Designing a minibinder for formylmethanofuran dehydrogenase subunit G

A single tryptophan, followed by two glycines, marks the binding site on subunit G of tungsten-containing formylmethanofuran dehydrogenase 2 from Euryarchaeota. The site combines largely nonpolar helical surfaces with loops rich in glycine and cysteine.

Target sequence: MVKIVIHEERCHGCGNCVIACPVNACNSPNVWGGKGPEDGEDVVIKVVNGTVSVINEDLCEACMTCELACPVDAIEIKT

Starting minibinder, 74 residues: GWRIIAYIQEVAIDKDGKREYYDYDFDVTGDSIIDAFRNFARAMKEETRDDIESIPELGYTIEQISNIKTLEEN

This is the structural model for those sequences.
């Protein structure tokens, strides 16, 4: 079981973690299209109102790319 | 191997409402799709400023070509 922890006070909404996630990329063509995932798409994480939010924690495969991509360490994956 | 080619544009908005644009080009490879994504993530972290202010309506704008078909080039 994977748990995604967001430190919202650190996040500036850059979206690095969103585009770095391969599950997001496979499930949403809009991830790299400049707007990010749309509502109802099967993505793990998404930027909402300037801060990253967890959408489908169960889809996370613990690849750790989101942690690697974040310049402010606002996201952690706990397994 | 796998290759990710991406162009990313980030927008920062200062206190006066002035938009500052930062363009990043990435060309990374990996032995697997996941390795390519890991190398992409590391490159993004290295290039992205850690002092970017929040952007209220949008985290950043991406103009990029990144898809699974591009990852199959050798």
């Amino acid at each position: 079981m994977v748990k995604i922890v967001i430190h919202e006070e650190r996040c500036h909404g850059c979206g690095n973690c969103v585009i770095a996630c391969p599950v997001n990329a496979c499930n949403s063509p809009n991830v790299w299209g400049g707007k990010g995932p749309e509502d109802g798409e099967d993505v793990v994480i998404k930027v909402v109102n300037g801060t990253v939010s967890v959408i489908n924690e169960d889809l996370c495969e613990a690849c750790m790319t989101c942690e690697l991509a974040c310049p402010v360490d606002a996201i952690e994956i706990k397994t | 191997g796998w290759r990710i080619i991406a162009y990313i544009q980030e927008v920062a908005i200062d206190k006066d409402g002035k938009r500052e644009y930062y363009d990043y080009d990435f060309d990374v490879t990996g032995d697997s799709i996941i390795d390519a994504f890991r190398n992409f993530a590391r490159a993004m972290k290295e290039e992205t400023r850690d002092d970017i202010e929040s952007i209220p309506e949008l985290g950043y704008t991406i103009e990029q070509i990144s898809n699974i078909k591009t990852l199959e080039e050798n």

All structures and binding effects described here are predicted by computation, and none has been measured.

At the start, the binder's first helix lays F37 against target A20, P22, A25 and W32, and A41 against target T65, L68 and A69. Further along, binder K45 forms a salt bridge with target D73. Each variant is built on the best design so far, called the reference, and compared with it.

Is the I8V/T70I variant likely to gain or lose affinity? It is predicted to gain, and becomes the reference. In the binder's first strand, V8 keeps the contact with target I19. In the third strand, T70 has no lasting partner, whereas I70 rests on target W32. The binder also shifts, bringing its I52 to target P71 and its I68 to target W32. Covering the tryptophan with nonpolar side chains plausibly helps, though neither replacement is tested alone.

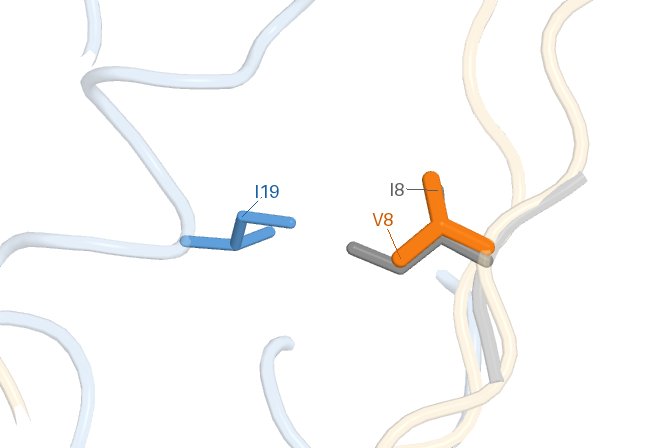
I8V beside target I19, with the old side chain gray, the new one orange and the target blue. These views use one predicted model apiece and draw its polar contacts as dashes; the text goes by what most predictions agree on, which may be fewer bonds.

Does I65N compromise binding relative to the reference? No, it is a predicted improvement, and is carried forward. The third-strand isoleucine lies against target G34, which the asparagine only grazes, while binder I62 gains contact with target G13. A polar side chain may suit this edge of the interface, but the contacts do not clearly explain the gain.

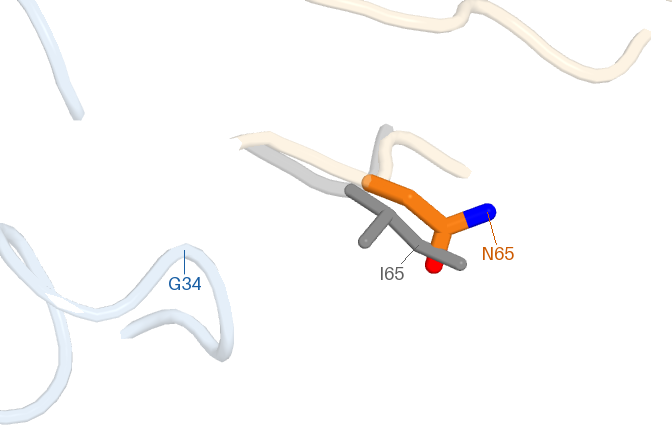
I65N next to target G34.

What is the binding outcome of I62F/S66Q? Predicted binding is severely impaired. In the third strand, F62 keeps the backbone hydrogen bond to target H12 but loses isoleucine's packing against that residue. Binder Q66 keeps serine's backbone bond to target G34 and adds contact with target I19, while binder I68 loses its backbone bond to target W32. The two larger side chains may keep the strand from seating properly.

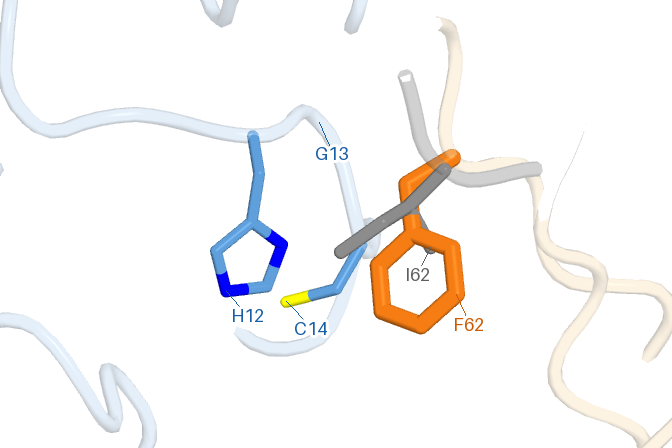
I62F with target H12, G13 and C14.

Is Q64E/I68E likely to raise or lower affinity? It is expected to lower it sharply. Binder Q64 lies against target C14, G15 and I19, hydrogen bonding to N16 and the C14 backbone, whereas E64 holds no stable contact. Binder I68 touches target I19 and pairs its backbone with target W32, which E68 merely brushes. Two negative charges are probably costly to bury on this uncharged surface.

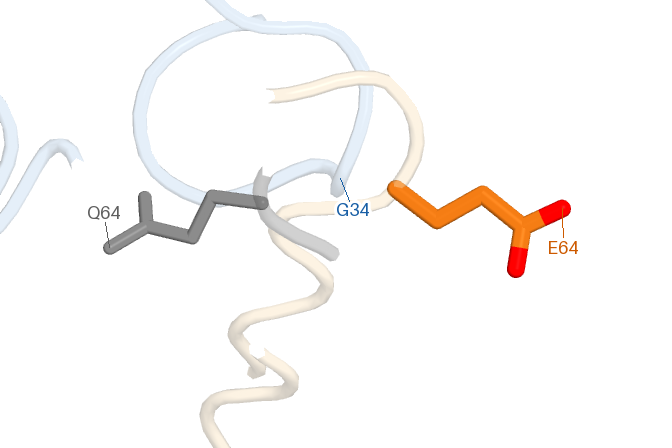
Q64E near target G34, with the old binder laid onto the new pose.

Does A41T/R42Q compromise binding? Yes, modelled binding weakens. On the binder helix, T41 trades alanine's contact with target T65 for one with A20, and Q42 gives up most of arginine's contact with target L68. Binder R38 and K45 also come away from that leucine. A branched side chain at 41 may crowd the helix, or the shorter one at 42 may cover too little.

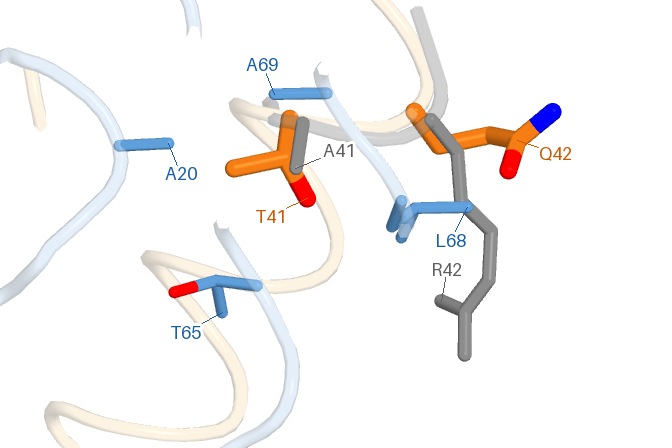
A41T/R42Q facing target A20, T65, L68 and A69.

How does binding fare with F40K/I62Y? It is predicted to be about unchanged, so the reference stays. On the helix, K40 touches target I19 as phenylalanine does and adds a hydrogen bond to its backbone. Binder Y62 moves the strand's backbone bond from target H12 to G13 and bonds to the backbones of target K35 and G36. Binder R38 loses its bond to target C63, so gains and losses may cancel.

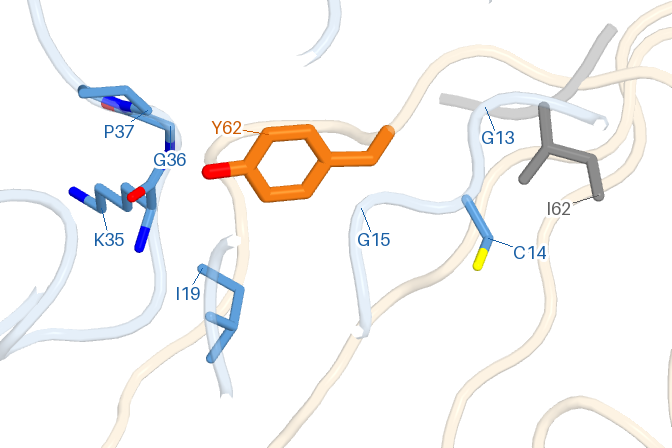
I62Y among target G13, C14, G15, I19, K35 and G36, with the old binder laid onto the new pose.

Is the I68K variant likely to gain or lose affinity? A large loss is predicted. Isoleucine's contact with target I19 and its backbone bond to target W32 both disappear, leaving lysine skimming W32 and G33. Further along the strand, binder I62 loses its hold on target H12. Since this replacement comes alone, it suggests that the nonpolar side chain at 68 helps position the whole strand for backbone pairing.

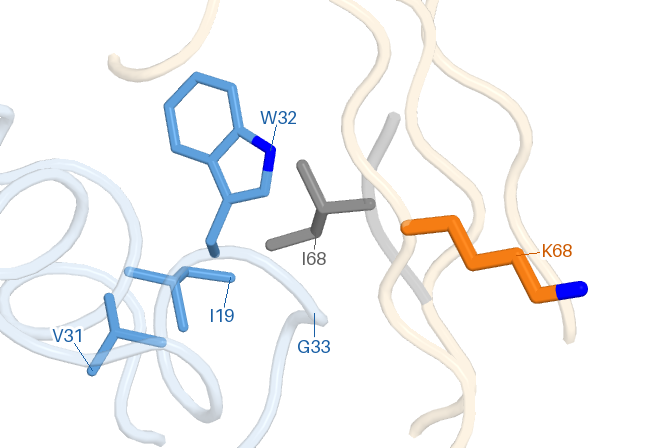
I68K with target I19, V31, W32 and G33.

Does Q64E/I70T weaken binding relative to the reference? Yes, the prediction is weaker binding. Binder E64 gives up glutamine's hydrogen bonds to target C14 and N16 and only grazes G34 and G36. Binder T70 makes far less contact with target W32 than isoleucine does. A glutamate side chain cannot donate hydrogen bonds as an amide can, which may matter here, although reduced cover of the tryptophan could contribute too.

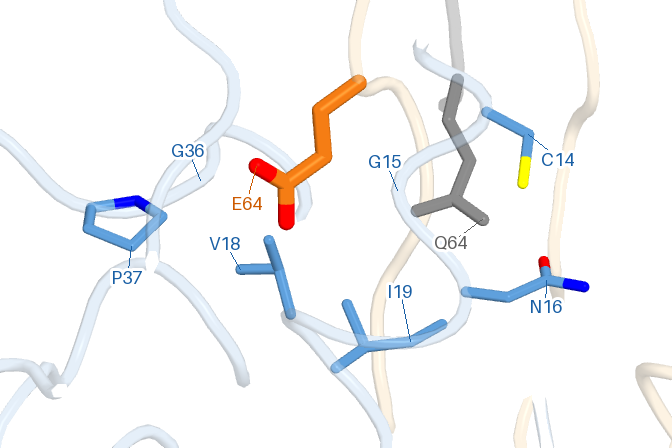
Q64E with target C14, G15, N16, I19 and G36.

What does E57N/I68S do to binding? It impairs computed binding. Neither residue at binder loop position 57 has a lasting target contact. Binder S68 loses isoleucine's packing on target I19 and its backbone bond to W32. Position 68 is thus the likelier cause, and since serine is uncharged, the missing nonpolar bulk seems to matter in itself.

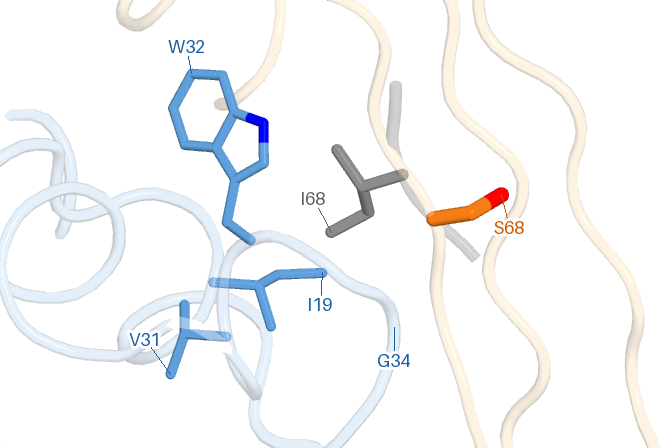
I68S beside target I19, V31, W32 and G34.

Is E10H/I52L likely to raise or lower affinity? It is predicted to raise it, and both replacements enter the reference. In the first strand, E10 simply rests on target C14, while H10 also hydrogen bonds to that residue's backbone and to target N16. On the helix, L52 touches target C14 and P71 just as isoleucine does. The new hydrogen bonds are an appealing explanation, but a better fit of leucine cannot be excluded.

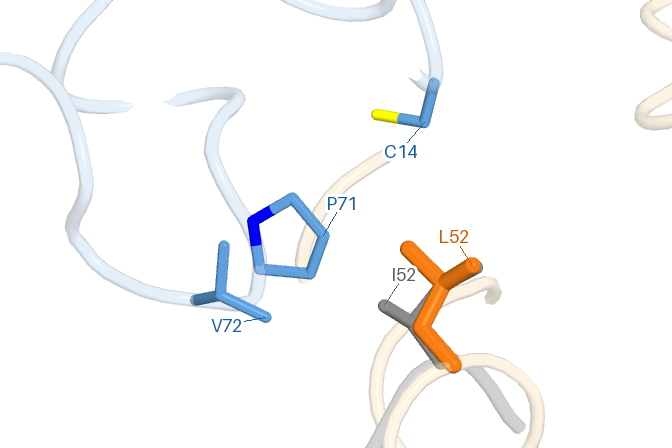
I52L with target C14, P71 and V72.

Does V8Y compromise binding? Yes, predicted binding falls. Both first-strand side chains touch target I19, but with tyrosine present, binder Q64 loses its packing on target C14 and its hydrogen bond to the G15 backbone. The large ring probably disturbs this neighbouring part of the interface.

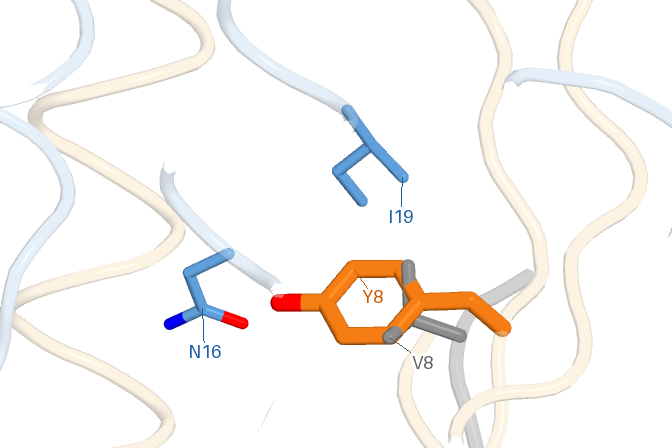
V8Y near target N16 and I19.

What is the binding outcome of R49Q/I62Y? Modelled binding is impaired. On the helix, Q49 settles against target P71, which arginine hardly reaches. Binder Y62 keeps isoleucine's contacts with target H12 and C14, but binder H10 loses its bond to the C14 backbone. That loss may contribute, although such small contact changes do not show which replacement is responsible.

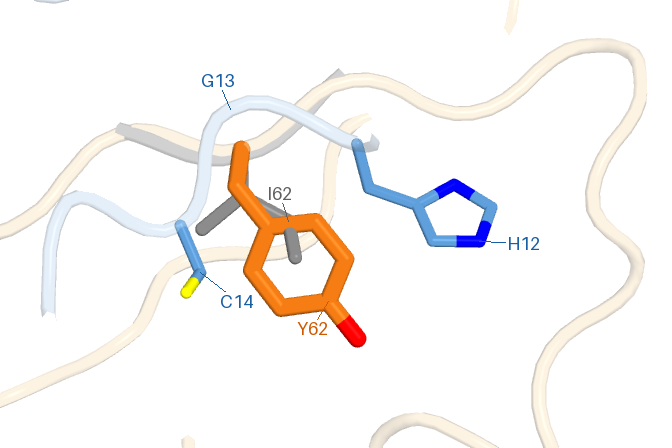
I62Y alongside target H12, G13 and C14.

Is the N65Q/I68E variant likely to gain or lose affinity? It is expected to lose. Binder Q65 drops asparagine's faint contacts with target G34 and K35. Binder E68 leaves target I19 and W32 and pairs its backbone with G33 instead. Binder N67 and K69 find new hydrogen bonds, while Q64 and S66 each lose one. Without isoleucine at 68, the strand appears to settle into a less favorable arrangement.

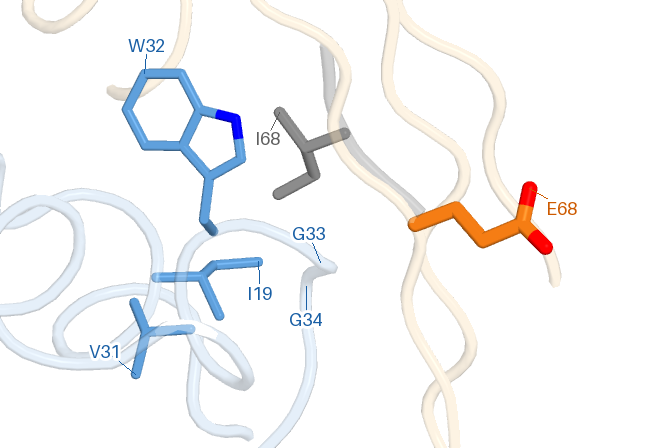
I68E with target I19, V31, W32, G33 and G34.

Does E57M/Y60R compromise binding relative to the reference? Yes, it is predicted to. In this reference, binder loop residue E57 makes a backbone hydrogen bond to target H12, which M57 exchanges for packing. Binder Y60 brushes the same histidine, while R60 has no stable partner. The lost bond or an altered loop shape could account for the decline.

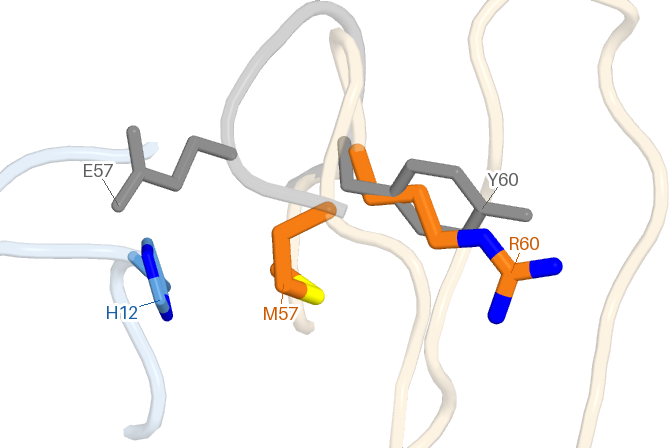
E57M/Y60R near target H12.

How does binding fare with H10F/F37V? Computed binding is about unchanged, and the reference is kept. Binder F10 stays on target C14 but lacks histidine's hydrogen bonds. Binder V37 touches target T65 in place of phenylalanine's broad patch on A20, C21, P22, A25 and W32. The contacts do not explain this tolerance, which cautions against treating binder H10 or F37 as essential.

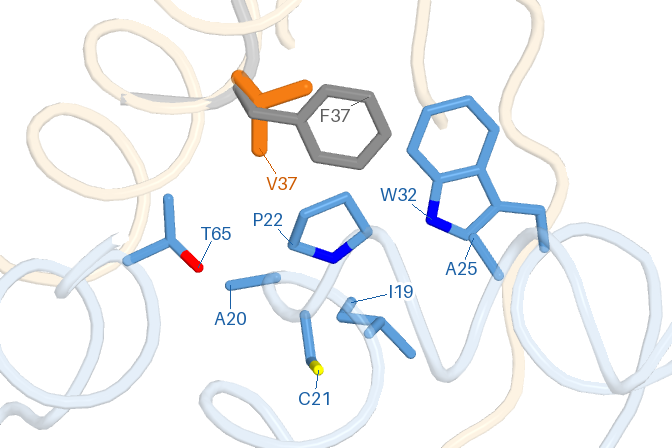
F37V with target A20, C21, P22, A25, W32 and T65.

Is F37H/K45L likely to raise or lower affinity? It is predicted to lower it. Of phenylalanine's partners, binder H37 retains only target P22. Binder L45 keeps target P71 but loses lysine's salt bridge to D73 and its contacts with L68, A69 and C70. Since valine at 37 is tolerated in another pairing, the missing lysine or the polarity of histidine seems a likelier cause than the smaller patch alone.

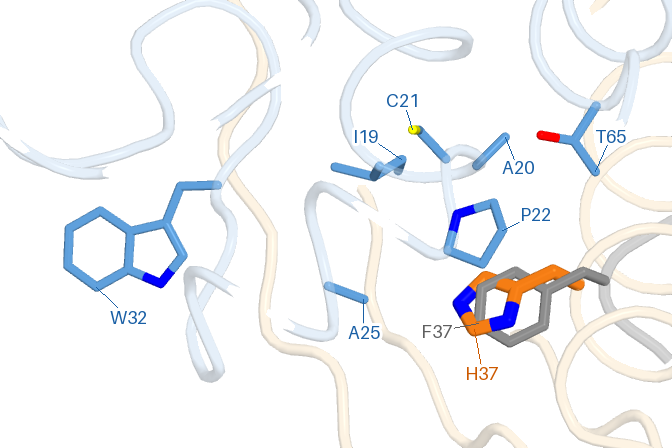
F37H with target A20, C21, P22, A25 and W32.

Does R49L/Q64N compromise binding? Yes, and the predicted loss is large. Binder L49 gains packing on target P71, but N64 loses glutamine's bonds to the target C14 and G15 backbones and its contact with I19, only skimming G34 and K35. Asparagine carries the same amide on a chain one carbon shorter, so reach probably matters at 64, though the helix replacement may share the blame.

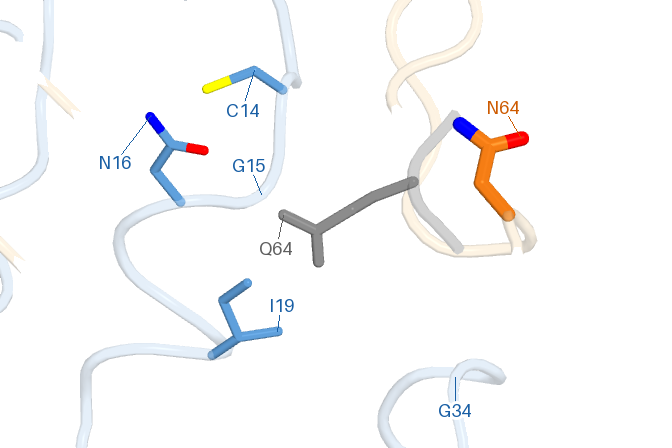
Q64N with target C14, G15, N16, I19 and G34.

What does A41E/T48V do to binding? Predicted binding is severely impaired. In the reference helix, A41 fits against target T65, L68 and A69, and T48 hydrogen bonds to target N16. The variant cannot be placed reliably on the target, so its contacts are unknown. Glutamate plausibly forces bulk and charge into a tight space, and valine lacks threonine's hydroxyl.

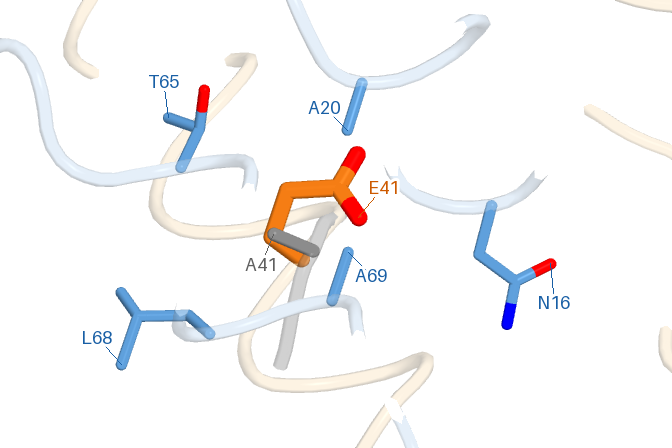
A41E with target N16, A20, T65, L68 and A69.

The best design overall carries I8V/E10H/I52L/I65N/T70I. It is predicted to bind far better than the start, and its interface is modelled with confidence.

Final sequence: GWRIIAYVQHVAIDKDGKREYYDYDFDVTGDSIIDAFRNFARAMKEETRDDLESIPELGYTIEQNSNIKILEEN

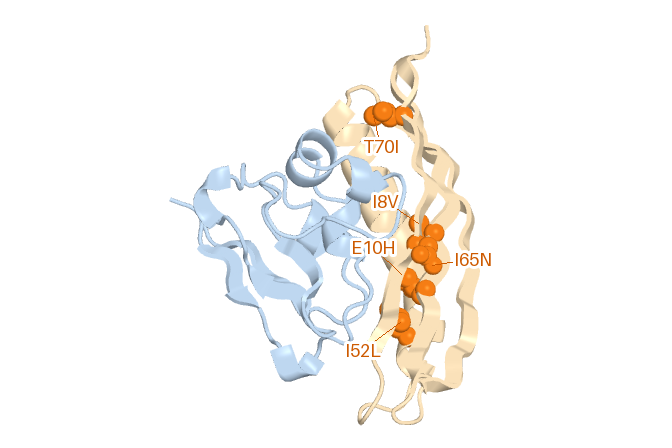
The final complex, with the target pale blue, the binder pale orange and the side chains that differ from the start as orange spheres.

The predictions favor a binder that covers target I19 and W32 with nonpolar side chains and hydrogen bonds to the nearby loop backbones. In the binder's third strand, the clearest preference is isoleucine at 68. Paired replacements also support a long, neutral amide at 64 and isoleucine at 70, while asparagine outperforms isoleucine at 65. The backbones of binder I62, S66 and I68 pair with target H12, G34 and W32, respectively.

On the binder helix, the favored arrangement has a small alanine at 41, lysine at 45 reaching target D73, threonine at 48 bonding to target N16, and leucine at 52, though none is tested alone. In the first strand, it has a compact valine at 8 and histidine at 10, with some latitude at 10 and at helix position 37. The predictions argue against a charged or small polar residue at binder position 68 and a bulky ring at 8. More tentatively, they disfavor an acidic or shortened side chain at 64 and a larger one at 41, and aromatic residues at 62 bring no gain in any pairing tried.